Reshaping an antibody Fv against an Imm33 domain protein

The target, a bacterial Imm33 domain-containing immunity protein: MAKKIFKLSADEIVSFVPGYGGCIASDRITVDGAPVGYMYRDAPFRPEDSGWCFLAGDEDEAYMADETKHEVYDVNTIANYDPDIVPFLDAEEGSHFARDEDGIFQPVEEDDEEEGDD

The starting antibody Fv: VH: QVQLVQSGAEVRKPGASVTVSCKTSGYGSNKRAIVWVRQAPGQGLEWMGVILGHNGLTYFAQKFKGRVTLTRDTSTSTVFMELSSLRSDDTAIYYCARPDYSKDENGNPIYEVFWGQGTLVTVSS VL: DIVMTQSPLSLPVTPGEAASISCRSSQSHDPGTPETYPDWYLQKPGQSPQLLIYLVSIRATGVPHRFSGSGSGTEFTLKISRVEAEDVGVYYCMQGFAVYTFGQGTKVEIK

This is the structural model for those sequences.
Amino acid sequence: MAKKIFKLSADEIVSFVPGYGGCIASDRITVDGAPVGYMYRDAPFRPEDSGWCFLAGDEDEAYMADETKHEVYDVNTIANYDPDIVPFLDAEEGSHFARDEDGIFQPVEEDDEEEGDD
Amino acid sequence: QVQLVQSGAEVRKPGASVTVSCKTSGYGSNKRAIVWVRQAPGQGLEWMGVILGHNGLTYFAQKFKGRVTLTRDTSTSTVFMELSSLRSDDTAIYYCARPDYSKDENGNPIYEVFWGQGTLVTVSS
Amino acid sequence: DIVMTQSPLSLPVTPGEAASISCRSSQSHDPGTPETYPDWYLQKPGQSPQLLIYLVSIRATGVPHRFSGSGSGTEFTLKISRVEAEDVGVYYCMQGFAVYTFGQGTKVEIK
Repeated sequence: MAKKIFKLSADEIVSFVPGYGGCIASDRITVDGAPVGYMYRDAPFRPEDSGWCFLAGDEDEAYMADETKHEVYDVNTIANYDPDIVPFLDAEEGSHFARDEDGIFQPVEEDDEEEGDD
Repeated sequence: QVQLVQSGAEVRKPGASVTVSCKTSGYGSNKRAIVWVRQAPGQGLEWMGVILGHNGLTYFAQKFKGRVTLTRDTSTSTVFMELSSLRSDDTAIYYCARPDYSKDENGNPIYEVFWGQGTLVTVSS
Repeated sequence: DIVMTQSPLSLPVTPGEAASISCRSSQSHDPGTPETYPDWYLQKPGQSPQLLIYLVSIRATGVPHRFSGSGSGTEFTLKISRVEAEDVGVYYCMQGFAVYTFGQGTKVEIK
């Protein structure tokens, strides 16, 4: 049985954007080295929780349902993996971002939030 | 305001499974995490697992991995906890709880935890 | 999973005395993971647990000022400056982020 091998070691993580709290990120980023391709901010469930979730964007339902495929990190850790998230870290709860064809994060809508109105 | 109402007491034999429901009401009922905690008779609190709000991700204490399943039905604002392969030492009161980090009318952060009433599960041969 | 170790496990007190409960976490903060801070809960006889203190030292809504929390690193303390009869029950520390652990509990009772 093998432990995960992370792309960045503890010595490679610098204090870049401290104080945002904890987040969830998929192994696609921290183990496989993919850039963040989709990110969203949920309601924090605790004071230490930033509410952020960072994904590569290619995770299917089965991948995300597997609790072994994502972990809890400091937001600063994910910013070390992909600094492009940094300008968006103060976004409101409910914000969703995906990269456009030029690789630039753009706000996107999540239609599931409106389905309860039907 | 925020309320968590759990299903009634259950009796099971070793080896069976049990499901306890937790229905939430109040603002944000489908958007908040639900935590499960148990307490065996005369014993302390034991944290079991959580189902997170919108995304539905789950995390479990190591002791319960492989035996606990948490699911959410957003149409009824209900979370279900299923514990399988029951043993006599699973006899306990099972609580659901909703941690709620929000802001008051002045914008100051507030952290609260709302608890269900508890559900007794008895496992006896 | 974090192990939280409370001391003492039983604490008989005379009304009006101060009480002090300690909690030690097995986890020093690992780089790359979020810093976490313990909560304190009280479970009065026959009741569901209730939050007393979060983020080491912040009192939850409605919690009397005689309750205070302190600590850092792996060592944390809950103090009750003057114990009242209504303070009897079992006190728990808890720490984690997505996965949490309670301490064993400290039973506070009037002697």

The site centered on a target loop running through F45, R46, P47 and E48. VH also faced a patch formed by I24, Y40, M64 and H70, while VL reached the strand carrying V72, Y73 and D74. Binder residues are marked VH or VL and numbered sequentially along each chain; unmarked residues belong to the target.

All structures and binding effects here were predicted by computation, and none was measured. In each round, a script made two changes to the best design so far, the incumbent.

Round 1 tried VL P34→F and VL G96→L, and the pair was computed to be unfavorable. The proline had rested on G22, V72 and Y73. Phenylalanine spread further, to G21, E48 and D74, and the leucine settled against R46. Across the interface, however, VH L57 lost I24 and H70, and VH Y59 lost its hydrogen bond to H70. Extra bulk in VL may have disturbed the seating of VH.

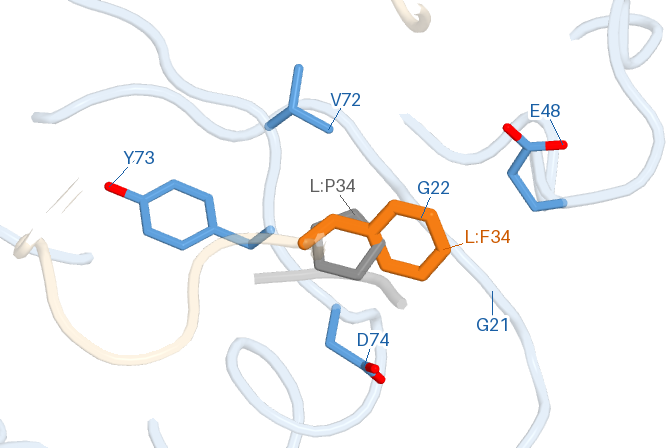
VL P34→F beside G22, V72 and Y73, with the old side chain in gray, the new one in orange and target residues in blue. These views use one predicted model apiece and draw its polar contacts as dashes; a bond that most other predictions lack is treated as absent in the text.

In round 2, VH R32→H with VH Y111→E was inferior by the score. The histidine gave up the arginine's contact with A43. Glutamate formed a salt bridge with R46, but the tyrosine had hydrogen-bonded to that residue while lying against both it and P47. The charge pair may have been poor compensation for the ring.

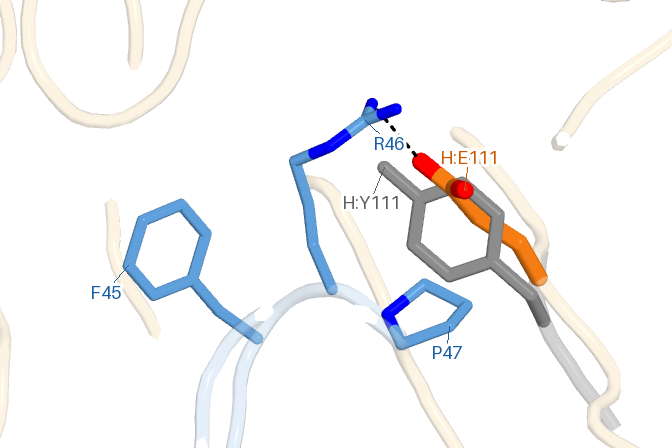
VH Y111→E near F45, R46 and P47.

VH Y59→T and VL P34→M, in round 3, were computed to be strongly unfavorable. The tyrosine had touched I24 and hydrogen-bonded to H70, and the proline had sat against the V72 strand. The variant could not be placed reliably on the target, so there were no new contacts to explain the drop.

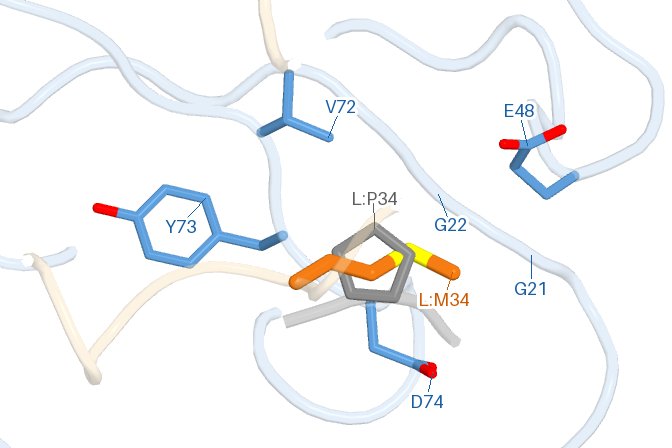
VL P34→M with G22, V72, Y73 and D74.

Round 4 brought VL G32→R and VL T33→H, which proved superior by the score and gave a new incumbent. Arginine kept the glycine's backbone hydrogen bonds to D74 and T77 and laid its long side chain against F6, A10 and T77. The histidine, like the threonine, only grazed the target, and VH N55 lost a hydrogen bond to Y40. The arginine's added packing was a plausible cause, though it was never tested alone.

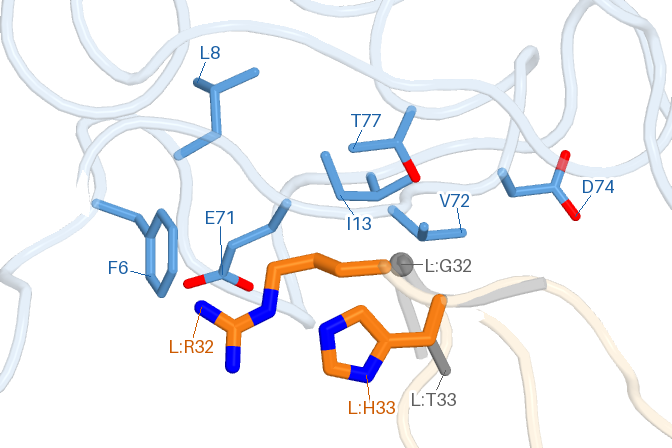
VL G32→R and VL T33→H among F6, E71, V72, D74 and T77.

In round 5, VH N55→H and VH L57→F were computed to be favorable, and both were carried forward. The asparagine had only leaned on Y40, whereas histidine hydrogen-bonded to it and also reached M64. Phenylalanine retained the leucine's contacts with I24, M64 and H70 and added C53. The two rings probably filled this largely nonpolar patch more completely.

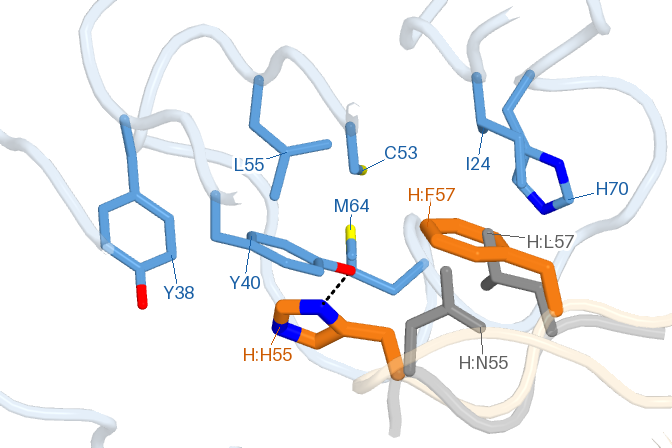
VH L57→F and VH N55→H with I24, Y40, C53, M64 and H70.

Round 6 paired VH A33→N with VH L52→E, and the result was far inferior by the score. Both original residues had lain against F45. Asparagine still did, but glutamate made no lasting contact, and VH H54 lost a backbone hydrogen bond to D42. Polar groups were likely poor neighbors for a phenyl ring, which offers little to replace the water they shed.

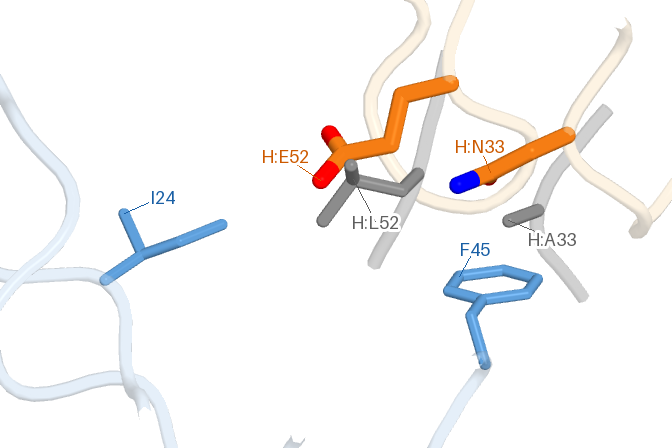
VH L52→E and VH A33→N near I24 and F45.

VH P99→I and VL Y100→F left the score about level in round 7, and the incumbent stayed. Isoleucine took over the proline's contact with F45. Phenylalanine remained against R46 but lost both the tyrosine's hydrogen bond to it and the contact with F45. VL F97 gained G22 and E48 while VH H54 and VH H55 loosened at Y40, so gains and losses may have canceled.

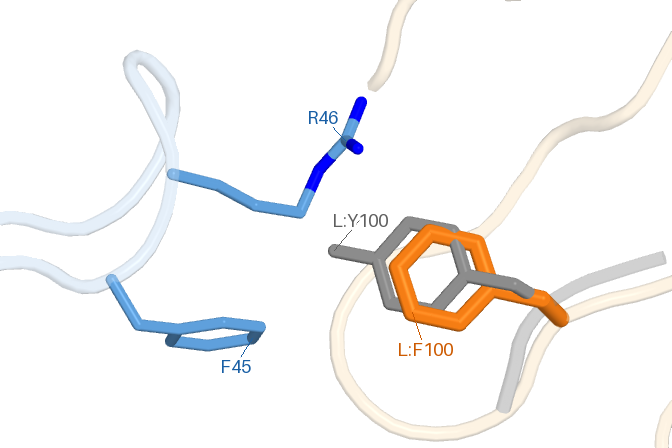
VL Y100→F beside F45 and R46.

Round 8 added an oxygen at each of two positions, VH A33→S and VH F57→Y, and was computed to be unfavorable. Serine still touched F45. Tyrosine held I24 and H70 but lost C53 and M64, and VH H55 also came off M64. The hydroxyl may have kept the ring from settling into the patch.

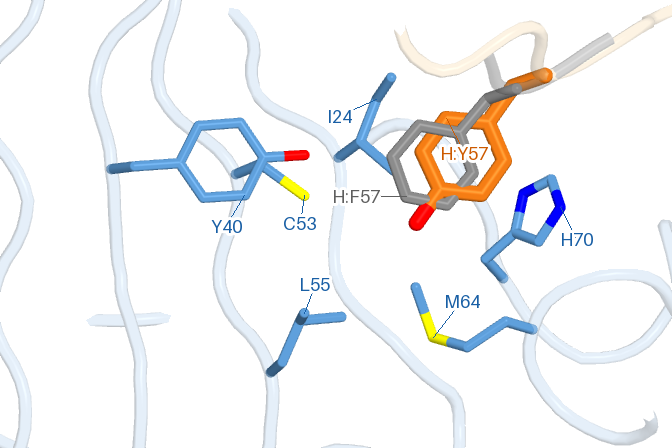
VH F57→Y with I24, C53, M64 and H70.

For round 9, VH F57→Q and VH P99→V came out far inferior by the score. Valine preserved the contact with F45, but glutamine merely brushed I24 and Y40 where phenylalanine had been well surrounded. That emptied patch seemed the likelier cause, since a similar change at VH 99 had appeared in the neutral round 7.

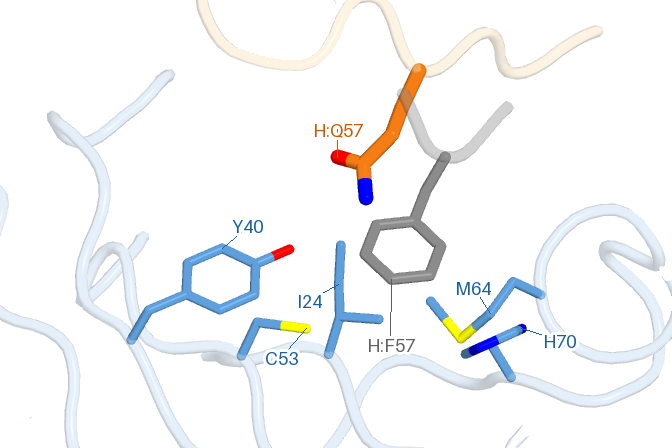
VH F57→Q near I24, Y40, C53, M64 and H70.

Round 10 tested VL L55→E and VL M94→W, with essentially no computed difference, and neither was kept. Glutamate lay against P47 and E48 as leucine had, although it brought a negative charge close to E48. Tryptophan, like methionine, hardly reached R46. Preserved packing may explain why the pair was tolerated.

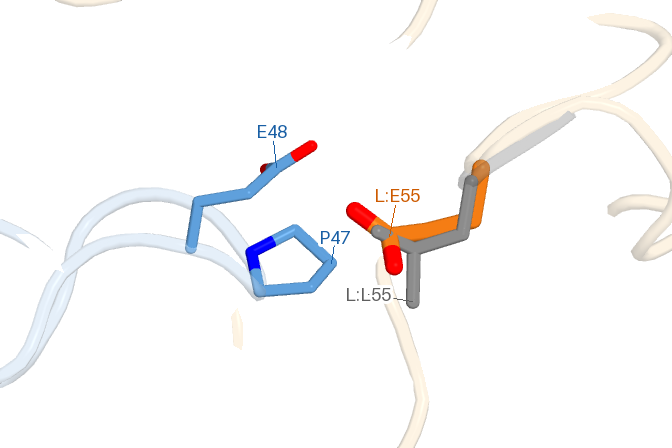
VL L55→E beside P47 and E48.

In round 11, VH L52→P with VL F97→L was computed to be unfavorable. The new leucine still met V72, but proline lost the contact with F45. Nearby, VH H54 and VH H55 lost their hydrogen bonds to D42 and Y40. As in round 6, removing VH L52 may have uncovered F45 and unsettled the binder loop.

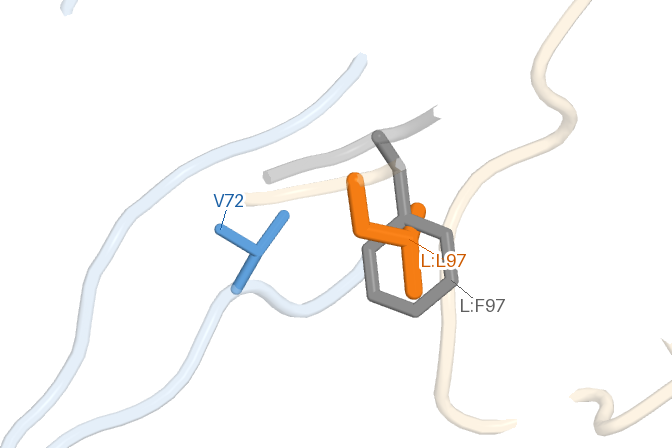
VL F97→L beside V72.

VH F57→S and VH Y111→G made round 12 far inferior by the score. Neither small residue held on to the target. One ring had covered the I24 patch and the other R46 and P47, so the pair stripped packing from two parts of the site, presumably more than the remainder could make up.

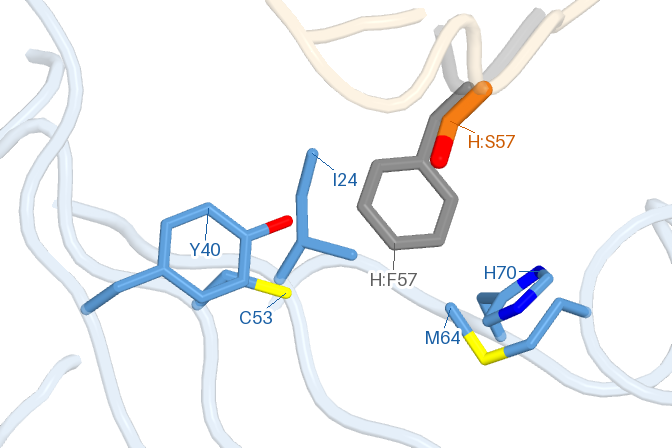
VH F57→S near I24, C53, M64 and H70.

Round 13 combined VH H54→Y and VH F57→D, and was computed to be unfavorable. The binder shifted on the target. Tyrosine kept the backbone hydrogen bond to D42 but traded Y40, H96 and E110 for D42, A43, E93 and G94. Aspartate hydrogen-bonded to Y40 and abandoned the nonpolar patch. These polar contacts, even with a new salt bridge from VH R32 to E93, apparently could not replace the lost packing.

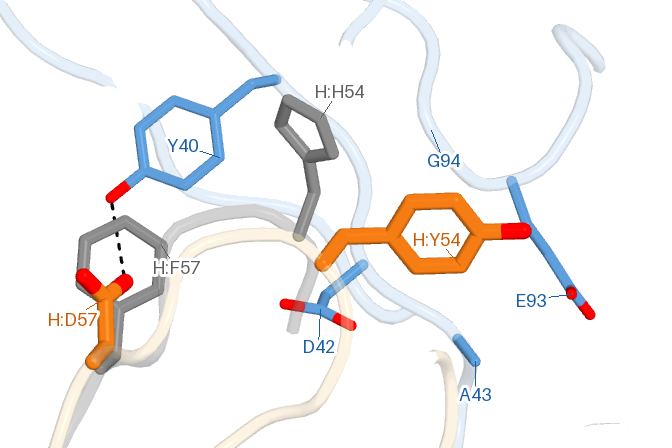
VH H54→Y and VH F57→D with Y40, D42, A43, E93 and G94, the old binder laid onto the new pose.

In round 14, VL D30→V and VL Y100→Q were superior by the score and joined the incumbent. Aspartate had only skimmed A10, and valine made no stable contact. Glutamine gave up the tyrosine's packing on F45 and R46 and its hydrogen bond to R46, a bond VH Y111 also lost. Meanwhile VL F97 gained G22, F45 and E48. That ring may have found a better seat, but the contacts did not clearly explain the gain.

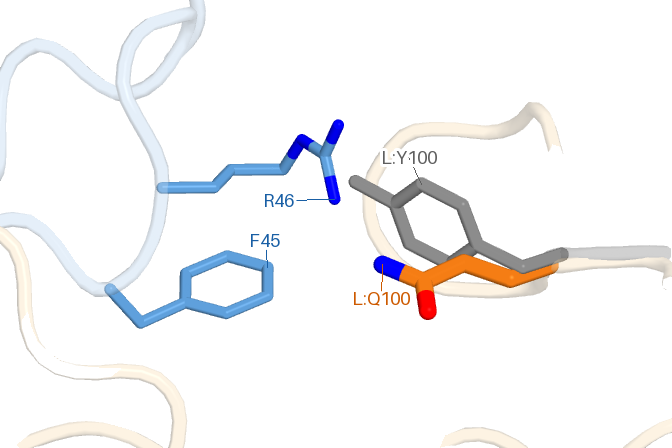
VL Y100→Q near F45 and R46.

Round 15 tried VH Y59→P and VL P34→E, which were computed to be strongly unfavorable. Proline lost the tyrosine's packing and hydrogen bond at H70. Glutamate left G22, V72 and Y73 and, despite a backbone hydrogen bond to D74, put its charge near that acidic residue. VH F57 also lost C53 and M64, so both sides of the interface probably suffered.

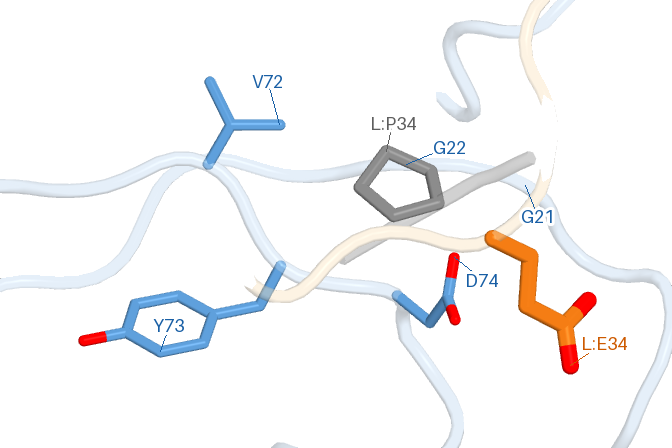
VL P34→E with G22, V72, Y73 and D74.

The round 14 design was the overall best, far superior to the start by the score and with a confidently predicted interface. It carried VH N55→H and L57→F, plus VL D30→V, G32→R, T33→H and Y100→Q.

The final sequence: VH: QVQLVQSGAEVRKPGASVTVSCKTSGYGSNKRAIVWVRQAPGQGLEWMGVILGHHGFTYFAQKFKGRVTLTRDTSTSTVFMELSSLRSDDTAIYYCARPDYSKDENGNPIYEVFWGQGTLVTVSS VL: DIVMTQSPLSLPVTPGEAASISCRSSQSHVPRHPETYPDWYLQKPGQSPQLLIYLVSIRATGVPHRFSGSGSGTEFTLKISRVEAEDVGVYYCMQGFAVQTFGQGTKVEIK

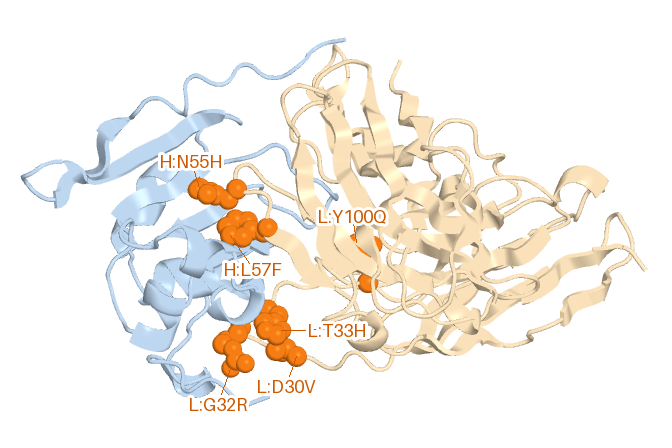
The whole final complex, target in pale blue and binder in pale orange, with side chains that differ from the start as orange spheres.

The predictions favored a binder that covers the target's nonpolar surfaces closely, though paired changes left individual credit uncertain. They favored phenylalanine at VH 57 against I24, C53, M64 and H70, flanked by hydrogen-bonding rings: VH H55 for Y40 and VH Y59 for H70. Around F45 they favored the nonpolar VH A33, L52 and P99, joined by VL F97. R46 and P47 were covered by VH Y101 and Y111, with an untested salt bridge from VL D39 to R46. Along the V72 strand, the preference was for compact VL P34 and for a long side chain at VL 32, arginine, reaching F6 while its backbone bonded to D74 and T77.

A ring at VL 100 appeared dispensable. What the predictions argued against was a polar or small residue at VH 57, polar groups crowding F45, an acid beside D74, and giving up VH L52, Y59 or Y111, or VL P34.